The target was an archaeal protein, the transcription regulator AsnC/Lrp ligand binding domain-containing protein.

Target sequence: MPLAFLLLNVKPGKEEDVLKALAEIKEVKEAHRVYGVYDTLVKVQADTMENLKSILNNRVKRIENITSVVSLIVTSG

Starting nanobody, numbered sequentially along the chain: QVQLVESGGGLVQAGGSLRLSCAASGRTSSIYLMGWFRQAPGKEREFVAAILWSGGLTYYADSVKGRFTISRDNAKNTVYLQMNSLKPEDTAVYYCAAYAVPERPSKDSEATEYWGQGTQVTVSS

Structure prediction before any mutation:
């Protein structure tokens, strides 16, 4: 199944709100805080590459209080 | 940019073990994730394992969970894949991958991916 990791930054004080919004998306398998320039790592897995990109563009990126996203798309090849 | 060199592949009997290495060189400071993929003849390349460069979080495909372990040596910019309890189904070319992120965060970007040349792993029954 197509897989992506997303690195996010979130508006300070809004981290829990973003995690709750991510939890409503079934394709989001994991989300947790990390160290570095980005503060949140998200694992997204979908049945097709088209669905994966749709989840990213139409669900995750539309969540309020996300200030940046870097996509690390891990394709099946 | 970034260059990746895999090593450690070979022929091994079922139930055996191998350890793959992948050394990264060049502009490695932007690497955020490294991992392993494999491709068997006639099949699509599939994810095997990944490790986050900061914090050391690891991720595995279900098919290798419990048998394979990914680890890293940040001082050497090297990741390892310890493969135990090998099965004939693990036969494939194993590719190392590295994902580099922009030095400055942006509202929307994609990581740059780098690939090694691959190393053959053959598991005989």
């Amino acid at each position: 199944m197509p897989l992506a990791f997303l690195l996010l930054n979130v508006k300070p004080g809004k981290e829990e709100d973003v995690l709750k919004a991510l939890a409503e998306i079934k394709e989001v398998k994991e989300a947790h805080r990390v160290y570095g320039v980005y503060d949140t790592l998200v694992k997204v897995q979908a049945d097709t590459m088209e669905n994966l990109k749709s989840i990213l563009n139409n669900r995750v990126k539309r969540i309020e209080n996300i200030t940046s996203v870097v996509s690390l798309i891990v394709t099946s090849g | 940019q970034v260059q990746l060199v895999e090593s450690g592949g070979g022929l091994v009997q079922a139930g055996g073990s191998l350890r793959l290495s992948c050394a990264a060189s060049g502009r490695t400071s932007s690497i955020y994730l490294m991992g392993w993929f494999r491709q068997a003849p006639g099949k699509e390349r599939e994810f095997v394992a990944a490790i986050l460069w900061s914090g050391g979080l690891t991720y595995y495909a279900d098919s290798v969970k419990g048998r394979f372990t990914i680890s890293r040596d940040n001082a050497k910019n090297t990741v390892y894949l310890q493969m135990n309890s090998l099965k004939p189904e693990d036969t494939a070319v194993y590719y190392c991958a590295a994902y580099a992120v922009p030095e400055r965060p942006s509202k929307d970007s994609e990581a740059t991916e780098y690939w090694g040349q691959g190393t053959q792993v053959t598991v005989s029954s």

All structures and binding outcomes described here were computed, and none was measured.

The first step made the binder mutations L52->I and G55->V in CDR2. L52 lay against target V34 and L41, while G55 had no lasting contact. The predicted effect was positive, and the variant became the parent, the design on which further mutations were built. I52 kept target L41 and V55 took over V34, so sharing this nonpolar patch between two side chains may have helped. Binder Y59 also gained a hydrogen bond to target E30.

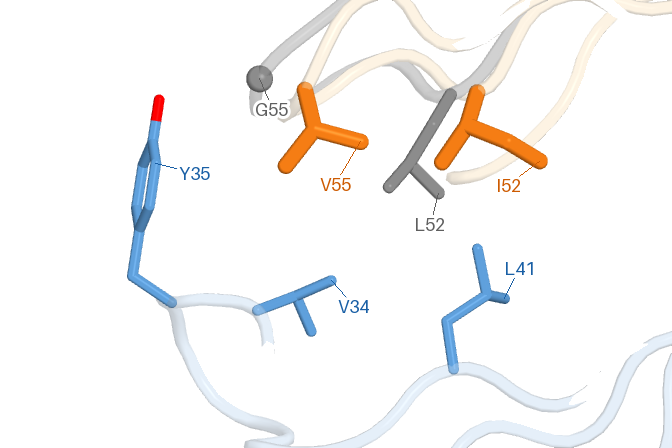
L52->I and G55->V beside target V34, Y35 and L41, with old side chains gray, new ones orange and target residues blue. Here and below, any dashes link polar atoms that lie close in one sampled model; the description keeps to bonds found in a majority of the models.

The second step combined I52->V, Y59->R, V101->L and S109->K. On the target, I52 had touched L41, Y59 had met F5, E30 and K43, and V101 had covered Y38 and V70. S109, in CDR3, had paired its backbone with target V69 and S71. The variant scored far below the parent and yielded no reliable pose. New positive charges near target K43 and the paired strand were plausible causes.

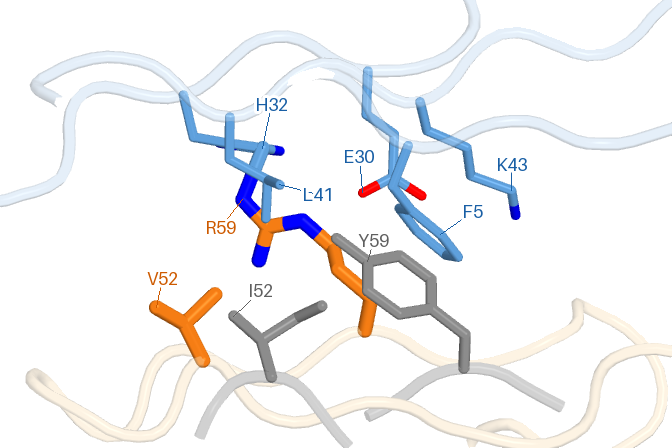
Y59->R and I52->V with target F5, E30, H32, L41 and K43.

Next came I52->L, Y99->W, R104->Y and K107->F. I52 had rested on target L41 and Y99 on L72 and V74. R104 had no steady partner, and K107 made a backbone hydrogen bond to target V69. Predicted binding was about the same, so the parent stayed. W99 added a hydrogen bond to the backbone of target I73, and F107 reached T67 and S68, but these additions brought no evident net benefit.

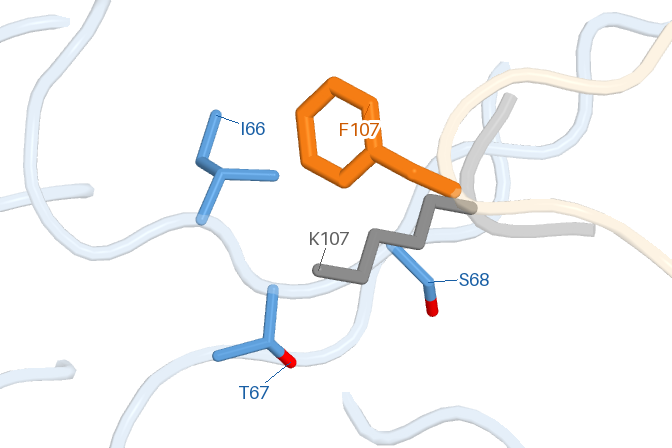
K107->F with target I66, T67 and S68.

The fourth step introduced Y32->F, L57->I, Y59->H and Y99->E. Y32, in CDR1, had touched target L7 and Y38, and L57 target H32. Y59 had hydrogen-bonded to target E30, and Y99 had covered L72 and V74. The set was expected to reduce affinity and was dropped. H59 touched only target L3, E99 lost V74, and the backbone bond from K107 to target V69 disappeared. Smaller polar side chains probably covered these strands less well than the tyrosines had.

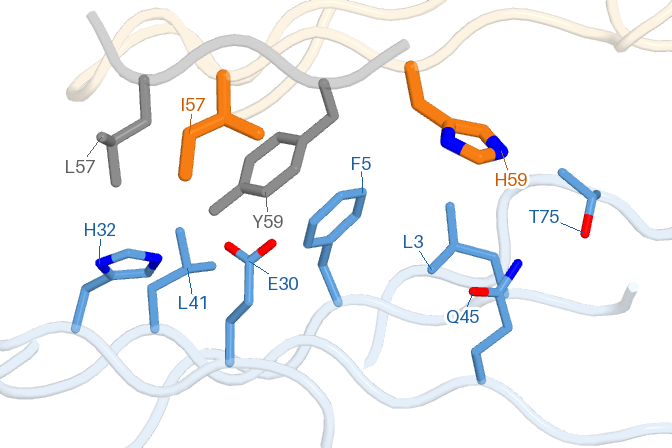
Y59->H and L57->I with target L3, F5, E30, H32 and L41.

D108->W was then tried alone, replacing a CDR3 aspartate that formed a salt bridge with target K61. It scored about level with the parent and was not kept. The tryptophan lay against target K61 and V69, suggesting that nonpolar contact roughly compensated for the lost charge pair.

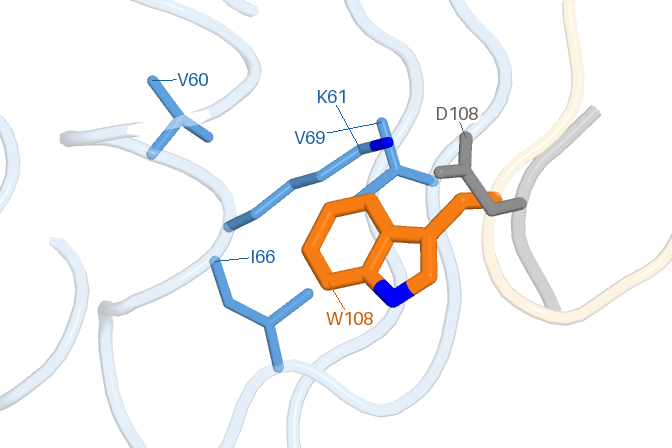
D108->W with target V60, K61, I66 and V69.

The sixth step joined P102->L, S106->T, K107->F and D108->W in CDR3. P102 had no stable contact, and S106 only grazed target S68 and V69. K107 still bonded to the backbone of target V69, and D108 paired with K61. This variant was predicted to bind far better and became the parent. F107 kept the backbone bond and spread over target K61, I66, T67 and S68. W108 settled between the target's helix (L56, V60, K61) and strand (V69, S71), hydrogen-bonding to S71. Since each aromatic had appeared earlier without benefit, they may have worked together. L102 and T106 made no steady contacts but could have helped by reshaping the loop.

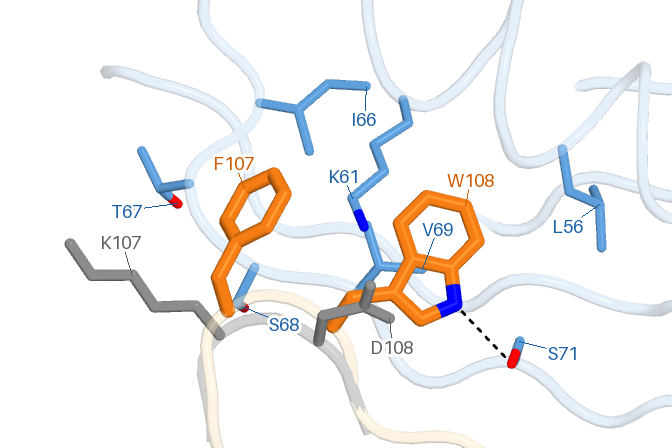
D108->W and K107->F with target L56, K61, I66, T67, S68, V69 and S71.

Y59->S and F107->Y followed. Y59 had contacted target F5, E30, L41 and K43, and F107 the patch formed by K61, I66, T67 and S68. The predicted effect was negative, and the parent stood. S59 kept the hydrogen bond to target E30 but lost L41 and K43, while Y107 lost K61 and I66. Either the missing ring at 59 or the added hydroxyl at 107 could have loosened the fit.

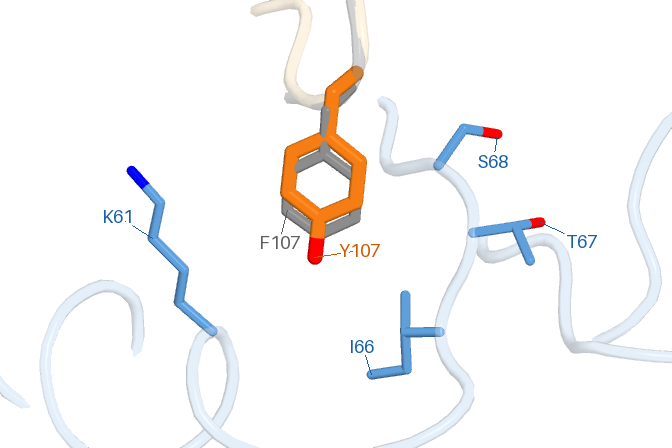
F107->Y with target K61, I66, T67 and S68.

The eighth step paired L33->R with S109->E. L33 had sat on target F5 and L72, and S109 had run alongside V69 and S71. The variant was predicted to bind much worse, and its placement on the target was uncertain. Burying a charge against either the hydrophobic patch or the paired strand was probably costly.

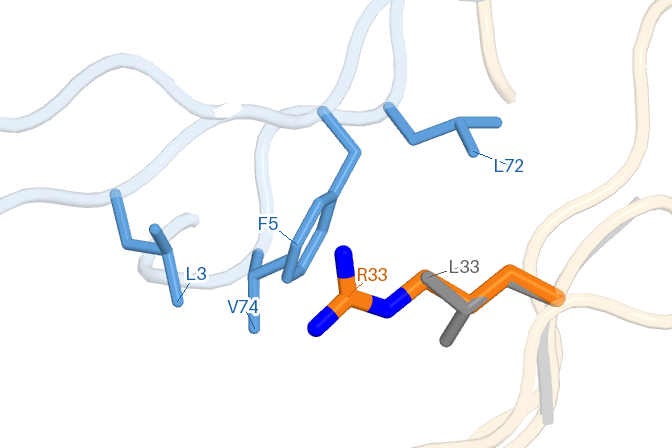
L33->R, overlaid on the parent's pose, with target L3, F5, L72 and V74.

The ninth step made I52->M, L57->D, Y59->S and F107->L. The three CDR2 residues had all touched target L41, while F107 spanned K61 and I66 through S68. The result scored far below the parent. M52 still reached target L41, but D57 and S59 did not, and L107 lost K61 and I66. Removing two rings and placing an aspartate against nonpolar target V34 may all have contributed.

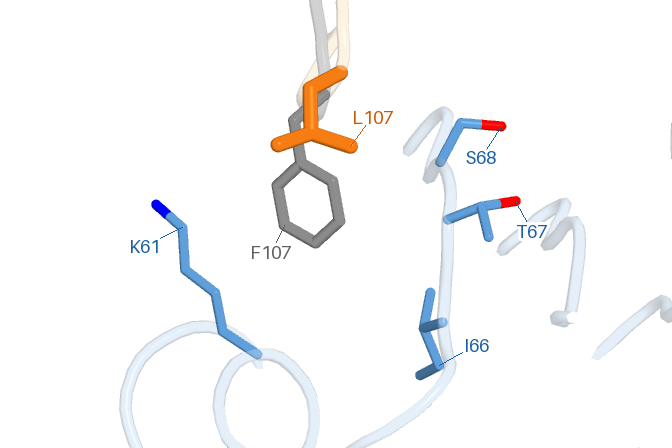
F107->L with target K61, I66, T67 and S68.

The single mutation E113->A shortened a CDR3 glutamate that only brushed target I73, V74, T75 and S76. It was expected to enhance affinity and was carried forward in the new parent. A113 made no persistent contact, so new packing did not explain the gain. Alanine perhaps avoided the cost of partly shielding an unpaired charge from water.

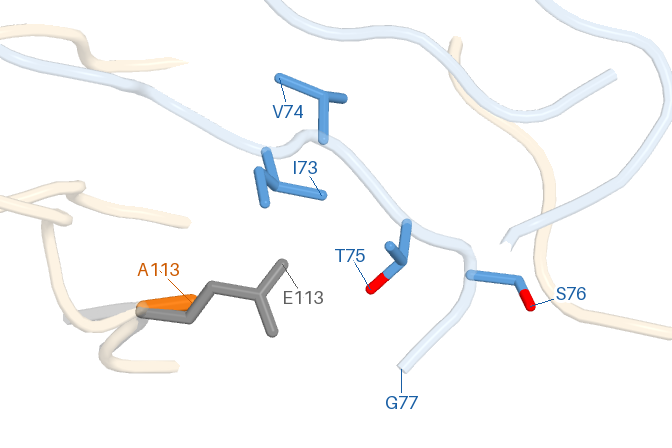
E113->A with target I73, V74, T75, S76 and G77.

The eleventh step comprised I52->L, S54->R, E103->D and W108->D. I52 had touched target F5, L7 and L41, S54 had skimmed L7, and E103 had no regular partner. W108 had filled the site between helix and strand, now reaching target L6 too. The variant was predicted to bind worse and was set aside. D108 restored the salt bridge to target K61 but gave up the rest of that site. This seemed the likeliest cause, although L52 also lost target L7.

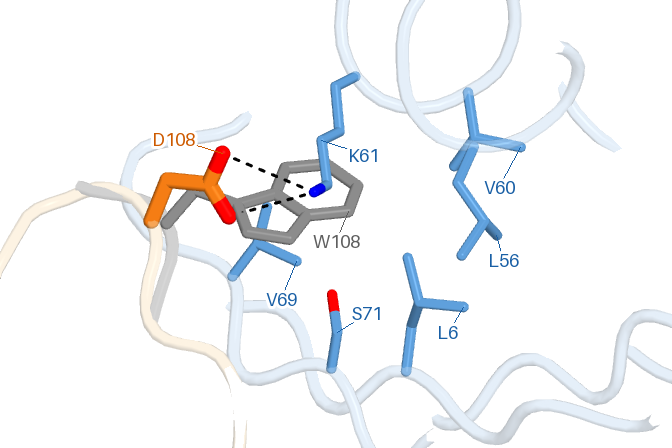
W108->D with target L6, L56, V60, K61, V69 and S71.

L57->S and R104->Y then replaced a leucine resting on target L41 and an arginine without steady contact. The predicted effect was neutral, and the parent remained. S57 hardly reached target L41 and Y104 found no partner, which suggested that the leucine's contact mattered little.

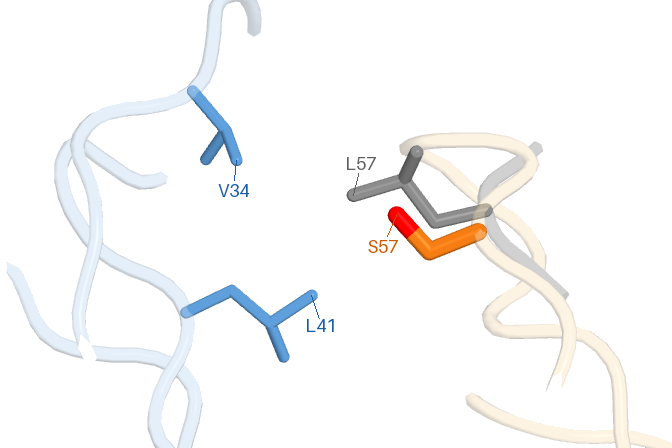
L57->S with target V34 and L41.

The thirteenth step brought together L33->F, L57->I, Y59->F and S109->G. L33 had covered target F5 and L72, and L57 target L41, while Y59 had bonded to E30 and S109 to the target's backbone. The predicted effect was strongly negative. F59 kept its packing but could not hydrogen-bond to target E30, F33 added V74, and I57 moved to H32. Binder Y32 lost target V70 and L72, although G109 preserved the backbone pairing. The missing hydroxyl, crowding at 33 and glycine's flexibility were all possible causes.

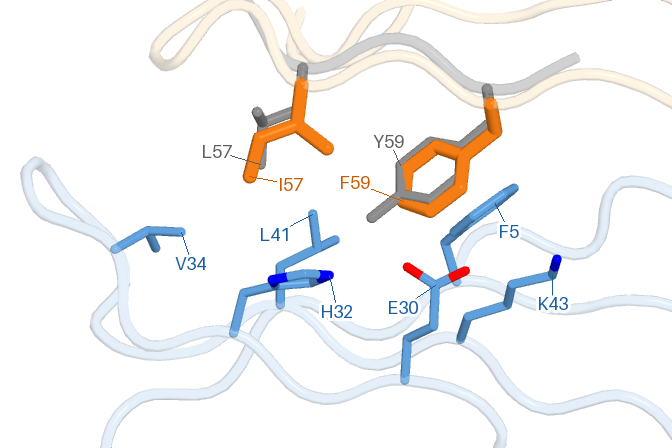
Y59->F and L57->I with target F5, E30, H32, V34, L41 and K43.

S54->L was next paired with R104->Y. S54 had lightly touched target L7, and R104 lacked a stable contact. Expected affinity was essentially unchanged, and neither mutation was retained. L54 merely grazed target V37 and Y104 stayed unengaged, consistent with both lying outside the core of the interface.

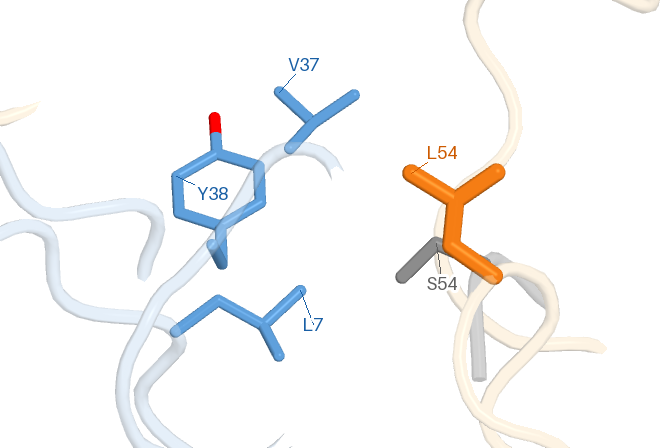
S54->L with target L7, V37 and Y38.

The fifteenth step made I52->R, S54->E, Y59->F and Y99->I. I52 had lain on target F5, L7 and L41, with S54 just reaching L7. Y59 had bonded to target E30, and Y99 had covered V74. The variant scored far below the parent, with no dependable model of the complex. An arginine facing three hydrophobic residues was one likely liability, and the loss of the hydroxyl at 59 another.

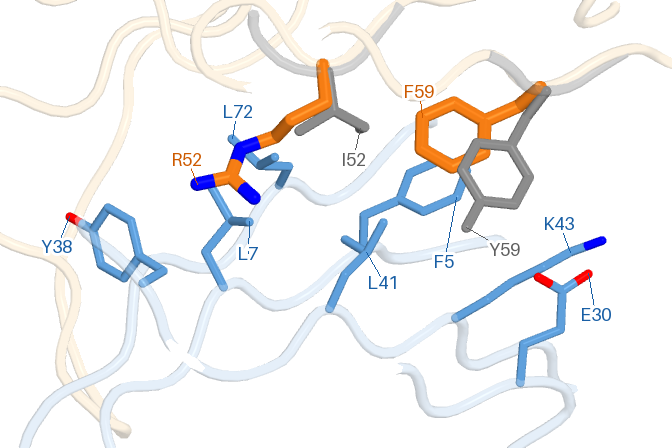
Y59->F and I52->R, overlaid on the parent's pose, with target F5, L7, E30, L41 and K43.

L57->S was then combined with E103->D. L57 had leaned on target L41, whereas E103 had no lasting contact. The variant was predicted to bind about as well as the parent, which was kept. S57 again made only glancing contact with target L41 and D103 had no steady partner, supporting a minor role for both positions.

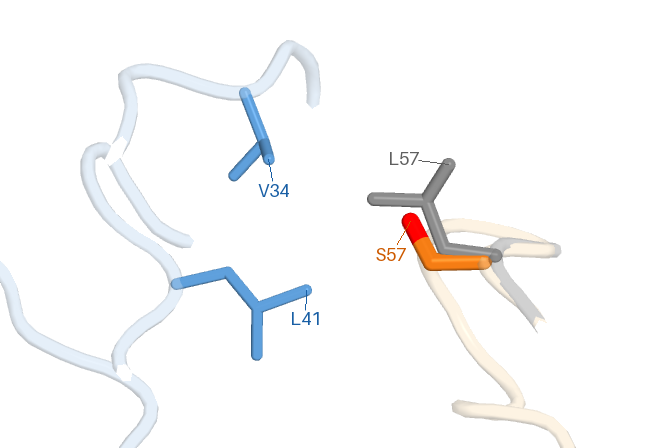
L57->S beside target V34 and L41.

The seventeenth step introduced W53->R, Y99->F, W108->D and S109->D. W53 had no consistent contact, Y99 had touched target V74, W108 had occupied the site between helix and strand, and S109 had paired with target V69 and S71. The set was expected to reduce affinity sharply, and no trustworthy pose emerged. Two adjacent aspartates probably suited this largely nonpolar site poorly, though the other mutations could have contributed.

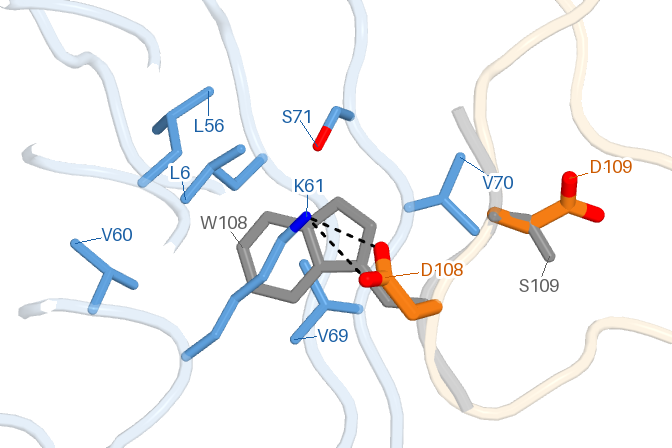
W108->D and S109->D with target L6, L56, V60, K61, V69, V70 and S71.

The best design overall came from the tenth step and carried L52->I, G55->V, P102->L, S106->T, K107->F, D108->W and E113->A. It was predicted to bind far better than the starting nanobody, and its interface was modelled with confidence.

Final sequence: QVQLVESGGGLVQAGGSLRLSCAASGRTSSIYLMGWFRQAPGKEREFVAAIIWSVGLTYYADSVKGRFTISRDNAKNTVYLQMNSLKPEDTAVYYCAAYAVLERPTFWSEATAYWGQGTQVTVSS

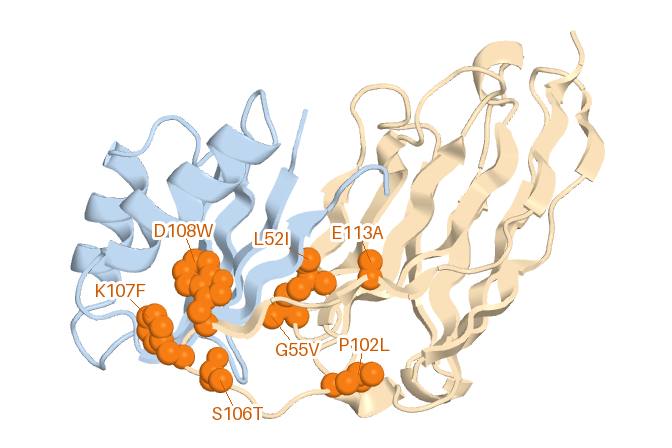
The final complex, with the target pale blue, the binder pale orange and side chains that differ from the start as orange spheres.

The predictions favored a binder whose CDR3 backbone, at 107, 109 and 111, paired with target V69 and S71. Two aromatic side chains flanked that pairing: phenylalanine at 107 against target K61 and I66, and tryptophan at 108 between helix and strand. Their benefit appeared only together and in the company of L102 and T106. Across the target's strands, the preferred binder residues were largely hydrophobic, with Y32, L33 and I52 covering target F5, L7, L41 and L72, and F37, F47 and Y99 meeting V74. Binder V55 covered target V34, and Y59 supplied both a ring for packing and a hydroxyl for target E30. Alanine was preferred to glutamate at 113, while 54, 57, 103 and 104 tolerated some change.

The predictions argued against charges at binder positions 33, 52 and 109, and against replacing Y59, S109 or either aromatic of the established pair. Each of these cautions rested on variants with several mutations, so the cost of any one substitution remained an inference.